Side-chain replacements in a nanobody against a nucleotidyltransferase domain

The target is a nucleotidyltransferase domain-containing protein from the PVC group of bacteria.

Target sequence: MSPRKRQNLLLEIKDRLDSVYGHRMKGLILYGSEARGNSRRDSDIDLLVLLDGKINYGRDLLRNISALYPISRRLGRRISAKPASDKEYSEVQCPLYQRIHQEGIRI

Starting nanobody, numbered sequentially along its chain: DVQLQASGGGSVQAGGSLRLSCVASQNISGSITMGWYRQVPGSQRERVALILFEATRYAGSVEGRFTISRDNAKNSIYLQMNNLKPEDSAVYYCRAELPYGYWGQGTQVTVSS

This is the structural model for those sequences.
């Protein structure tokens, strides 16, 4: 995927999630192989969606899936957009969040 | 930590122009996403303009009139606002996505008819 196409894709994802969450949206972080620059054509796009307030993981995950499904279908790649507490992420004690702090790209 | 200082607001007649500036206290070349937001009393902040890498996005109400830009050498983000309307009157805030999201303190724009 060309650099311009990648930038437009990430912008479209951010626009969609910003629209879904409004002021609850505190951040969006790309991580995994796409952030490291070693993704394969069929690799997932891994995103952490940082939200204000209490997370309902099942509901918020389904909301992310529904919002991003048209993009994922058009792209032919899975988009894994995990909801997470902005507060928990900033106070990080778990291996996943530590890795994302080290290699993630905040968009 | 990181401070964003917004300036360039003021009073202007409808149809006029203003250029807002936002200067960061540290290097912003690593920031992927930056933006301008505005707020009127009693409402929530709304996104006005966004720059993500080299791609830009604008609110529909300002499309064609406003231009966001960045100058990494000056640690600065700009908003050029042309053909201003009374509806554009608000406090304008800059935001940068660094290791965290940081806000500027805001600059008032007042457009008189």
């Amino acid at each position: 995927m060309s650099p311009r196409k990648r930038q437009n894709l990430l912008l479209e994802i951010k626009d969609r999630l910003d629209s879904v969450y409004g002021h609850r949206m505190k951040g969006l972080i790309l991580y995994g192989s796409e952030a490291r620059g070693n993704s394969r054509r069929d690799s997932d796009i891994d995103l952490l969606v940082l939200l204000d307030g209490k997370i309902n993981y099942g509901r918020d995950l389904l909301r992310n899936i529904s919002a991003l499904y048209p993009i994922s279908r058009r792209l032919g790649r899975r988009i894994s957009a995990k909801p997470a507490s902005d507060k928990e992420y900033s106070e990080v004690q778990c291996p996943l969040y530590q890795r994302i702090h080290q290699e993630g790209i905040r968009i | 930590d990181v401070q964003l200082q917004a300036s360039g607001g003021g009073s202007v007649q409808a149809g006029g122009s203003l250029r807002l500036s936002c200067v960061a206290s540290q290097n912003i070349s690593g920031s992927i996403t930056m933006g301008w937001y505005r707020q009127v009393p009693g409402s929530q902040r709304e996104r006005v303009a966004l720059i993500l890498f080299e791609a830009t996005r604008y609110a529909g109400s300002v499309e064609g009139r406003f231009t966001i830009s960045r100058d990494n050498a000056k640690n600065s983000i700009y908003l050029q606002m042309n053909n201003l309307k009374p509806e554009d009157s608000a406090v304008y805030y800059c935001r940068a996505e660094l290791p965290y999201g940081y806000w500027g303190q805001g600059t008032q724009v007042t457009v008189s008819s």

Every structure and outcome here is a computer prediction, not a laboratory measurement.

Q: The first trial puts leucine in place of Tyr100, in the nanobody's CDR3 loop. What happens?

A: Computed binding is about the same, so the starting design remains the incumbent, the best so far. Tyr100 only grazes the target's Ser90 and Arg106, and leucine still grazes Arg106. The ring probably contributes little at this edge.

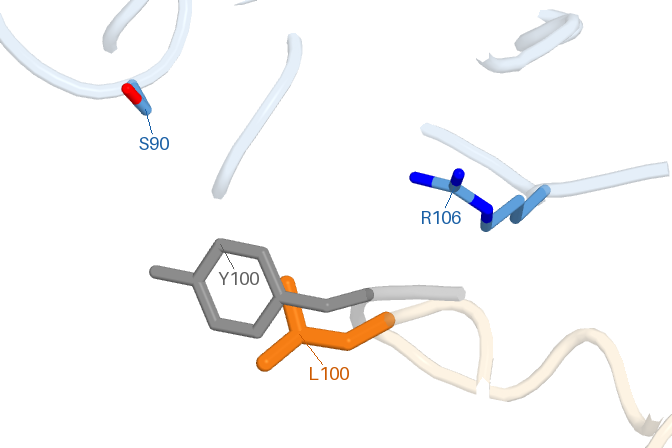
Leucine in place of Tyr100, with the old side chain gray, the new one orange, and target residues Ser90 and Arg106 blue. Dashes in these pictures mark polar contacts in a single prediction; the description keeps to bonds found in a majority of the models.

Q: What does leucine in place of Phe53, in CDR2, do?

A: Computed binding drops sharply, and the incumbent stays. Phe53 rests against Gln7 on a target helix, while the variant cannot be placed reliably on the target. Both side chains are hydrophobic, so shape may be the issue.

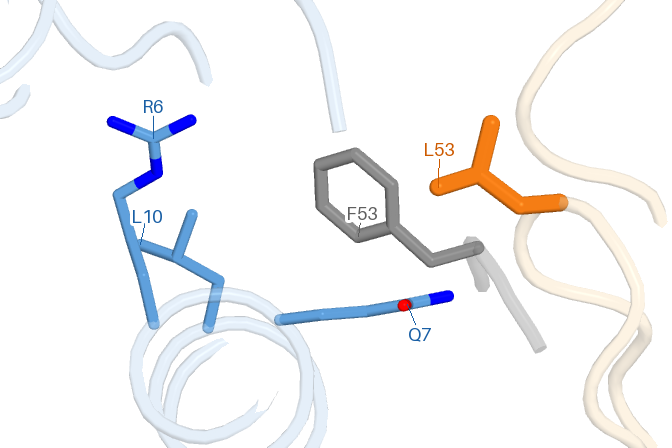
Leucine in place of Phe53, near target Arg6, Gln7 and Leu10.

Q: How does aspartate in place of Leu52, also in CDR2, fare?

A: It makes a much poorer predicted binder and is dropped. Leu52 lies against the target's Leu10 and Leu11, and with aspartate no dependable complex emerges. A carboxylate there would probably shed water without finding a polar partner.

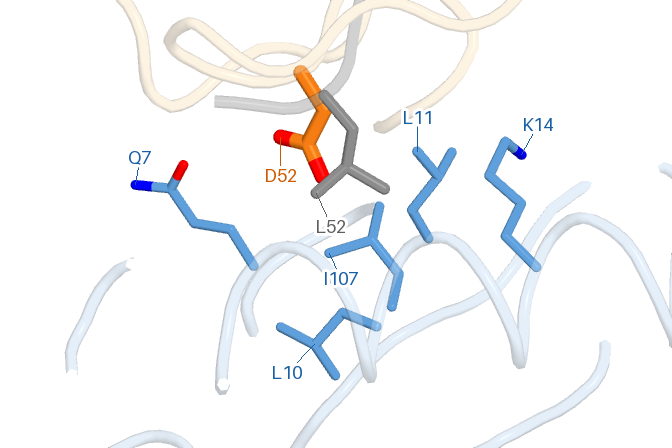
Aspartate in place of Leu52, overlaid on the incumbent's pose near target Leu10 and Leu11.

Q: What about histidine in place of Leu52, together with glutamate in place of Arg95 in CDR3?

A: Computed binding falls steeply, with no trustworthy pose, and neither is kept. Histidine brings a polar ring to the target's leucines. Arg95 hydrogen-bonds to the backbone of target Lys26 but sits near the like-charged Arg106, so glutamate could ease a repulsion while giving up that bond. The effects cannot be separated.

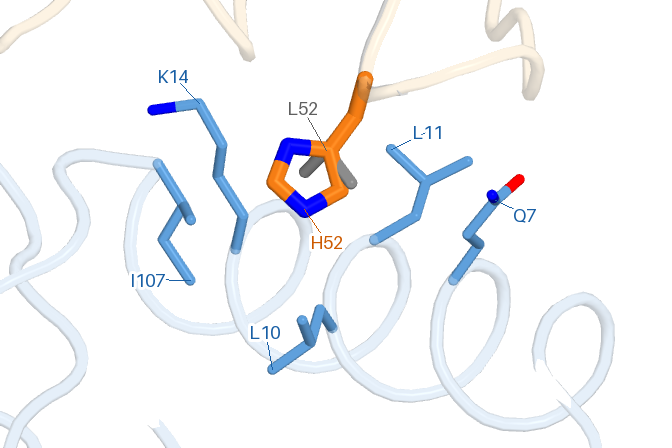
Histidine in place of Leu52, overlaid on the incumbent's pose near target Leu10 and Leu11.

Q: What follows from phenylalanine in place of Ile32, in CDR1?

A: Computed binding hardly moves, and the incumbent holds. Ile32 touches the target's Ile105, whereas the ring leans on Arg106, and the nanobody's Glu97 gains contact with target Ile107. This looks like a roughly even trade.

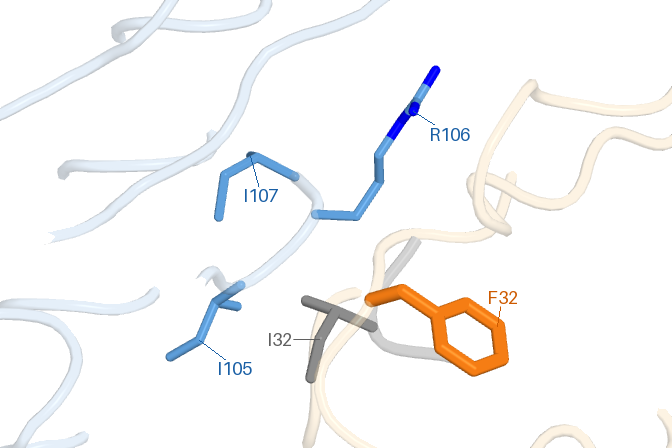
Phenylalanine in place of Ile32, beside target Ile105, Arg106 and Ile107.

Q: What is the effect of serine in place of Thr33, in CDR1?

A: The variant is a far poorer predicted binder, so threonine stays. Thr33 nestles against the target's Lys14 and Ile107, while the serine version finds no convincing pose. Serine keeps the hydroxyl but lacks the methyl, which suggests that this small nonpolar group fills useful space.

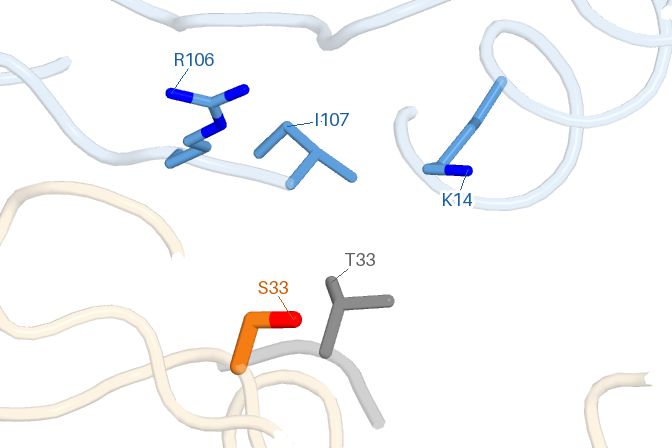
Serine in place of Thr33, near target Lys14, Arg106 and Ile107.

Q: How does tyrosine in place of Phe53, in CDR2, compare?

A: Computed binding goes up, and this design becomes the incumbent. Either ring lies against the target's Gln7. The added hydroxyl may suit these polar surroundings, but no new hydrogen bond appears, and the contacts do not explain the gain.

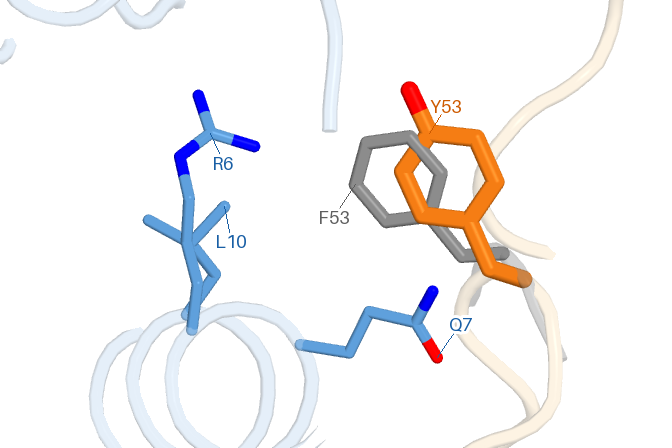
Tyrosine in place of Phe53, near target Arg6, Gln7 and Leu10.

Q: With Tyr53 carried forward, what does glycine in place of Glu54, in CDR2, do?

A: Computed binding goes down a long way, and glutamate is retained. In the incumbent, Glu54 forms a salt bridge with the target's Arg4 and a backbone hydrogen bond with Gln7. The variant has no reliable pose, perhaps because glycine removes the charge and loosens the loop.

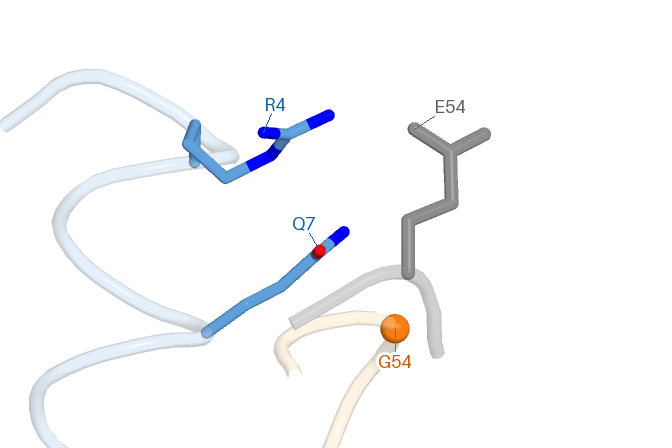
Glycine in place of Glu54, overlaid on the incumbent's pose near target Arg4 and Gln7.

Q: How does phenylalanine in place of Ile32 fare alongside Tyr53?

A: This time it gives a poorer predicted binder, and the incumbent stands. Contact again shifts from the target's Ile105 to Arg106, but now the nanobody's Arg95 loses its hydrogen bond to the target's Lys26 backbone. That may contribute, and the ring helps in neither design.

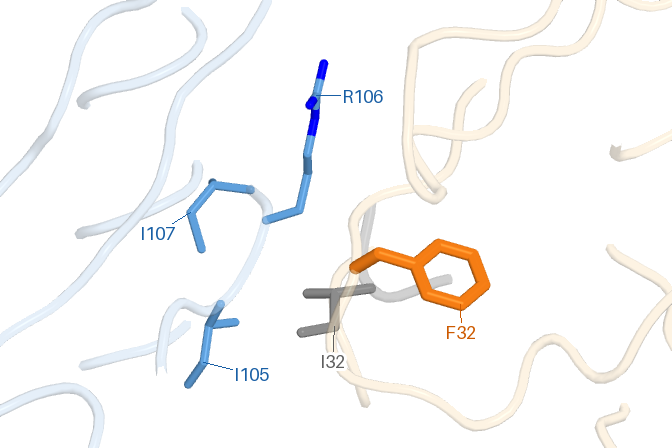
Phenylalanine in place of Ile32, with target Ile105, Arg106 and Ile107.

Q: What comes of serine in place of Pro99, in CDR3?

A: Computed binding rises, making the design with Tyr53 and Ser99 the incumbent. Proline and serine both merely brush the target's Arg106, so direct contacts offer no explanation. Removing proline's backbone constraint may let the loop settle more comfortably.

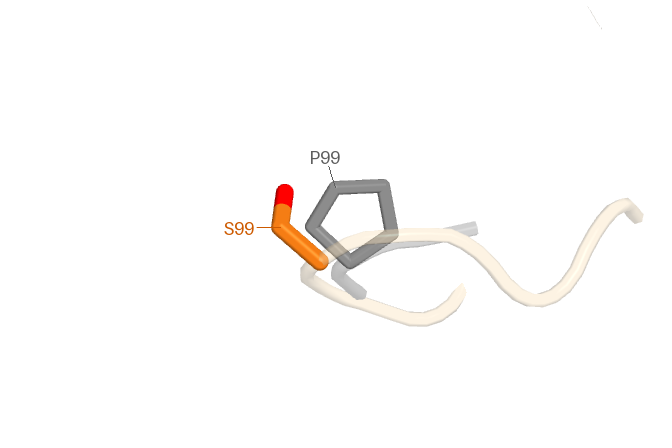
Serine in place of Pro99, with no target residue close enough to draw.

Q: What does glycine in place of Glu54 do now that Ser99 is present?

A: Computed binding goes down, less steeply than before, and Glu54 stays. The salt bridge to target Arg4 and the backbone bond to Gln7 disappear. The nanobody's Leu52, Ala55 and Arg57 also lose touch with the target's Gln7, Asn8 and Glu12, respectively, although its Arg47 gains a salt bridge to Asp18. Glu54 seems to help seat CDR2 along the helix.

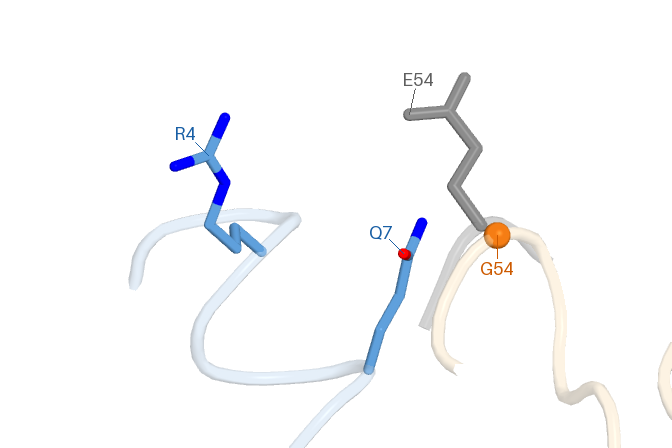
Glycine in place of Glu54, near target Arg4 and Gln7.

Q: What happens with phenylalanine in place of Tyr53, restoring the original residue?

A: The result is a poorer predicted binder, so tyrosine remains. The ring still meets the target's Gln7, and the nanobody's Arg47 even gains contact with target Asp15. The contacts leave the loss unexplained, but the preference for tyrosine over phenylalanine holds with or without Ser99.

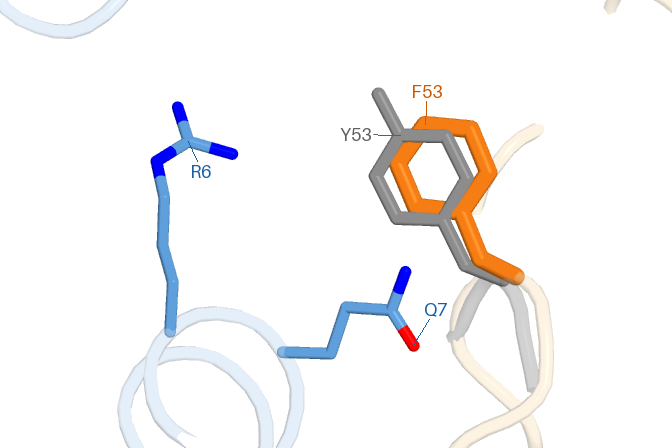
Phenylalanine in place of Tyr53, beside target Arg6 and Gln7.

Q: How does lysine in place of Glu97, in CDR3, turn out?

A: Computed binding plunges, and the replacement is discarded. Glu97 forms salt bridges with the target's Lys14 and Arg106 and lies against the latter. Lysine would set a positive charge between positive charges, a likely reason that no credible complex is found.

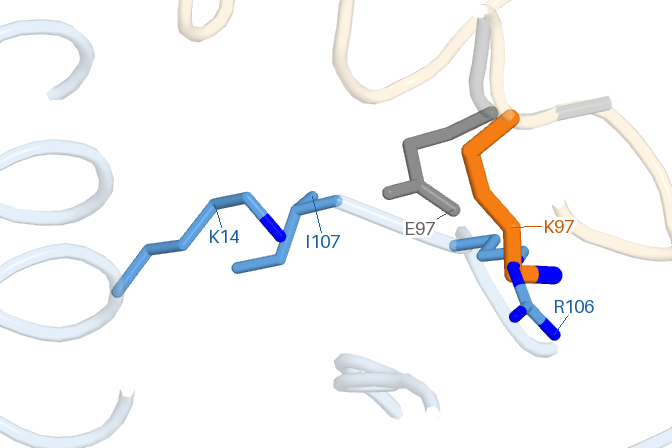
Lysine in place of Glu97, overlaid on the incumbent's pose near target Lys14 and Arg106.

Q: What about valine in place of Ile32 in CDR1, together with alanine in place of Tyr53 in CDR2?

A: The pair makes a better predicted binder and joins Ser99 in the new incumbent. Valine gives up isoleucine's contact with target Ile105 and has no consistent partner, while alanine still reaches Gln7. A ring at 53 is therefore dispensable in this setting. Smaller side chains might ease the fit, but neither replacement can be credited alone.

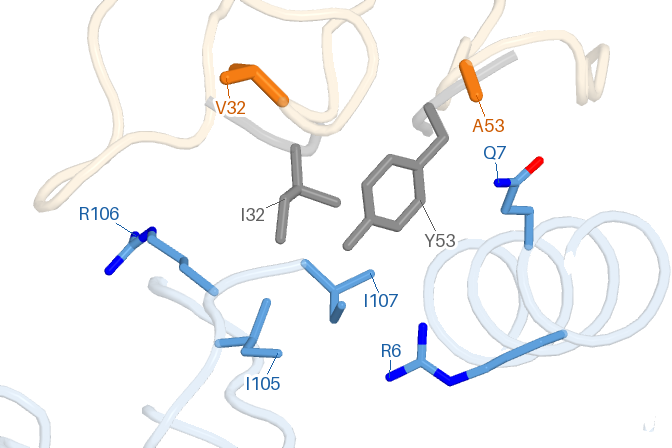
Valine in place of Ile32 and alanine in place of Tyr53, with target Gln7, Ile105 and their neighbors.

Q: What does serine in place of Ala55, in CDR2, change?

A: Computed binding stays about level, and the incumbent keeps alanine. Both residues sit against the target's Gln7 and Asn8, and serine adds a hydrogen bond to Asn8. That bond may only repay the cost of taking the polar groups out of water.

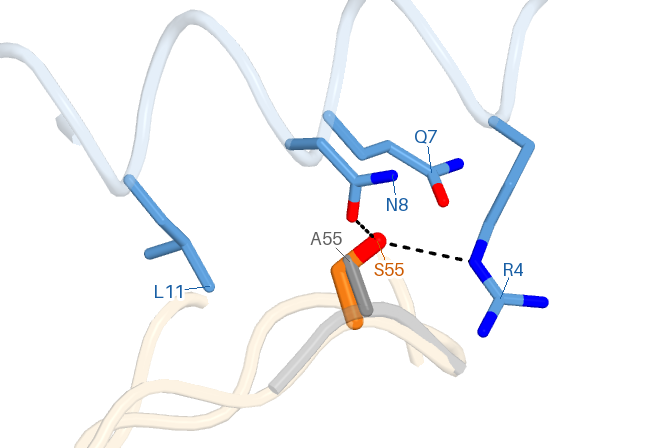
Serine in place of Ala55, near target Gln7 and Asn8.

Q: How does glutamine in place of Leu98, in CDR3, perform?

A: It yields a much poorer predicted binder and is set aside. Leu98 only skims the target's Arg106, whereas glutamine presses against it. Meanwhile the nanobody's Glu97 loses its packing and salt bridge with Arg106, and its Gln44 loses a hydrogen bond to target His23. These losses probably outweigh the new contacts, which include the nanobody's Arg47 touching Asp18.

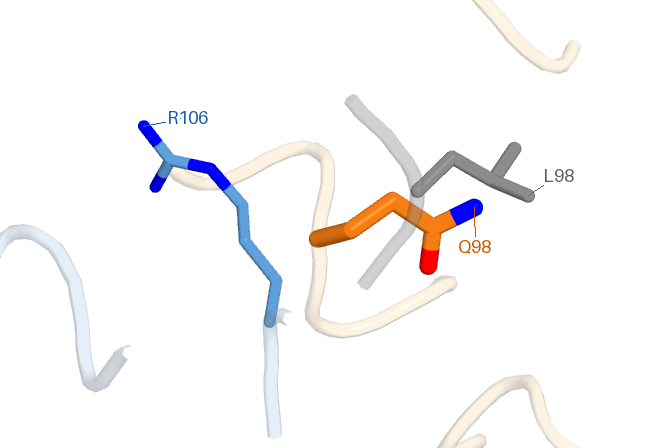
Glutamine in place of Leu98, beside target Arg106.

Q: What results from arginine in place of Leu52, in CDR2?

A: Computed binding falls heavily, leaving the incumbent unchanged. Leu52 here fits against the target's Gln7, Leu10 and Leu11, and the arginine variant has no dependable pose. Since both charges fare badly at 52, this patch appears to favor a nonpolar side chain.

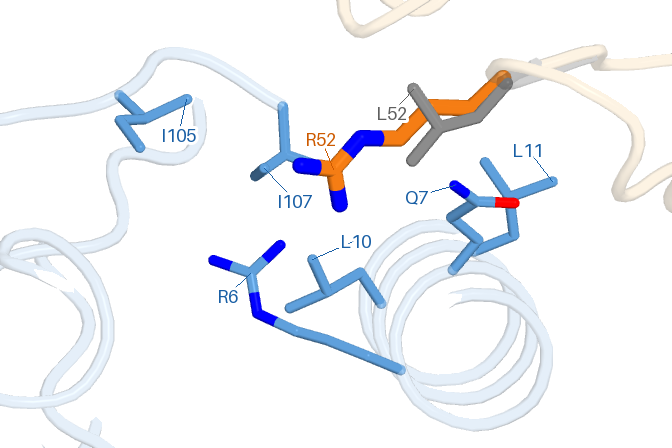
Arginine in place of Leu52, overlaid on the incumbent's pose near target Gln7, Leu10 and Leu11.

Q: What does isoleucine in place of Leu98, in CDR3, do?

A: Computed binding goes down sharply, so leucine stays. Its light touch on target Arg106 gives way to no lasting contact, which seems too little to explain the drop. Since glutamine also fares badly, Leu98 may support the loop's shape in a way that neither a polar residue nor one branched next to the backbone can.

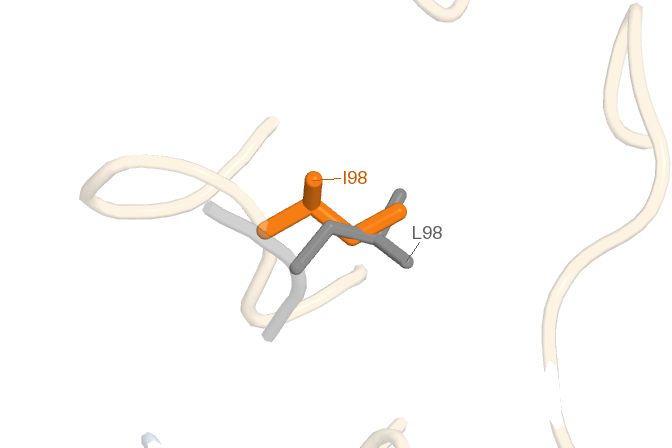
Isoleucine in place of Leu98, with no target residue close enough to draw.

Q: What happens with aspartate in place of Leu50 and aspartate in place of Ala55, both in CDR2?

A: This is a far poorer predicted binder, with no reliable pose, and neither is adopted. Leu50 lies against the target's Leu11 and Lys14, and Ala55 against Gln7 and Asn8. Burying charge at either site could be costly, even with Lys14 nearby, but the trial cannot show which is responsible.

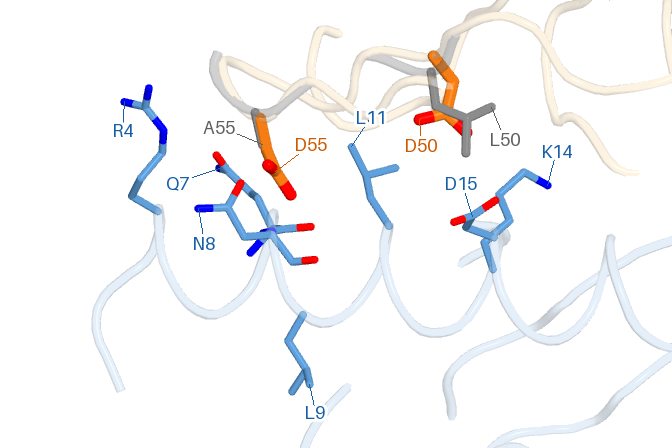
Aspartate in place of both Leu50 and Ala55, overlaid on the incumbent's pose near target Gln7, Asn8, Leu11 and Lys14.

The best design overall carries valine in place of Ile32, alanine in place of Phe53 and serine in place of Pro99. It is a far better predicted binder than the starting nanobody, with moderate confidence in its modelled interface.

Final sequence: DVQLQASGGGSVQAGGSLRLSCVASQNISGSVTMGWYRQVPGSQRERVALILAEATRYAGSVEGRFTISRDNAKNSIYLQMNNLKPEDSAVYYCRAELSYGYWGQGTQVTVSS

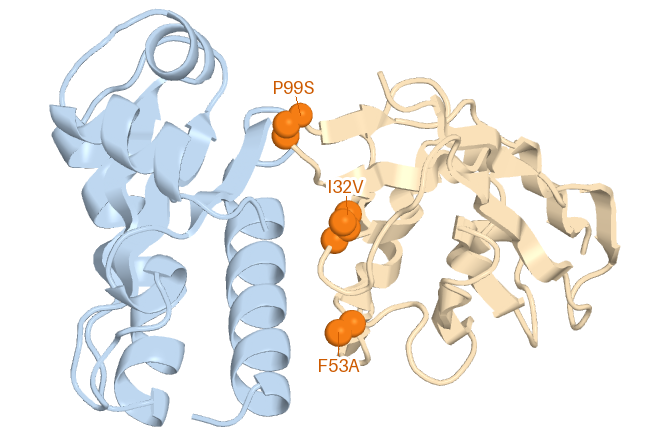
The whole final complex, with the target pale blue, the nanobody pale orange, and side chains that differ from the start as orange spheres.

So what does this target want? The predictions favor nonpolar packing flanked by matched charges. The nanobody's Leu52 and Leu50 cover the target helix around Leu10, Leu11 and Lys14, and its Thr33, methyl included, meets Lys14 and Ile107. Acidic side chains are favored at 54, facing target Arg4, and at 97, between Lys14 and Arg106. The nanobody's Arg47 and Arg57 pair with target Asp15, and its Gln44 hydrogen-bonds to His23, though these positions go untested.

Around this core, the predictions favor keeping Leu98 and choosing serine over proline at 99. They favor Val32 with Ala53 as a pair, and accept alanine or serine at 55. They argue against charge at 52, glycine at 54, lysine at 97, leucine at 53 and phenylalanine at 32. Even conservative replacements at 33 and 98 cost much computed binding, and an added contact or hydrogen bond does not by itself make a better predicted binder.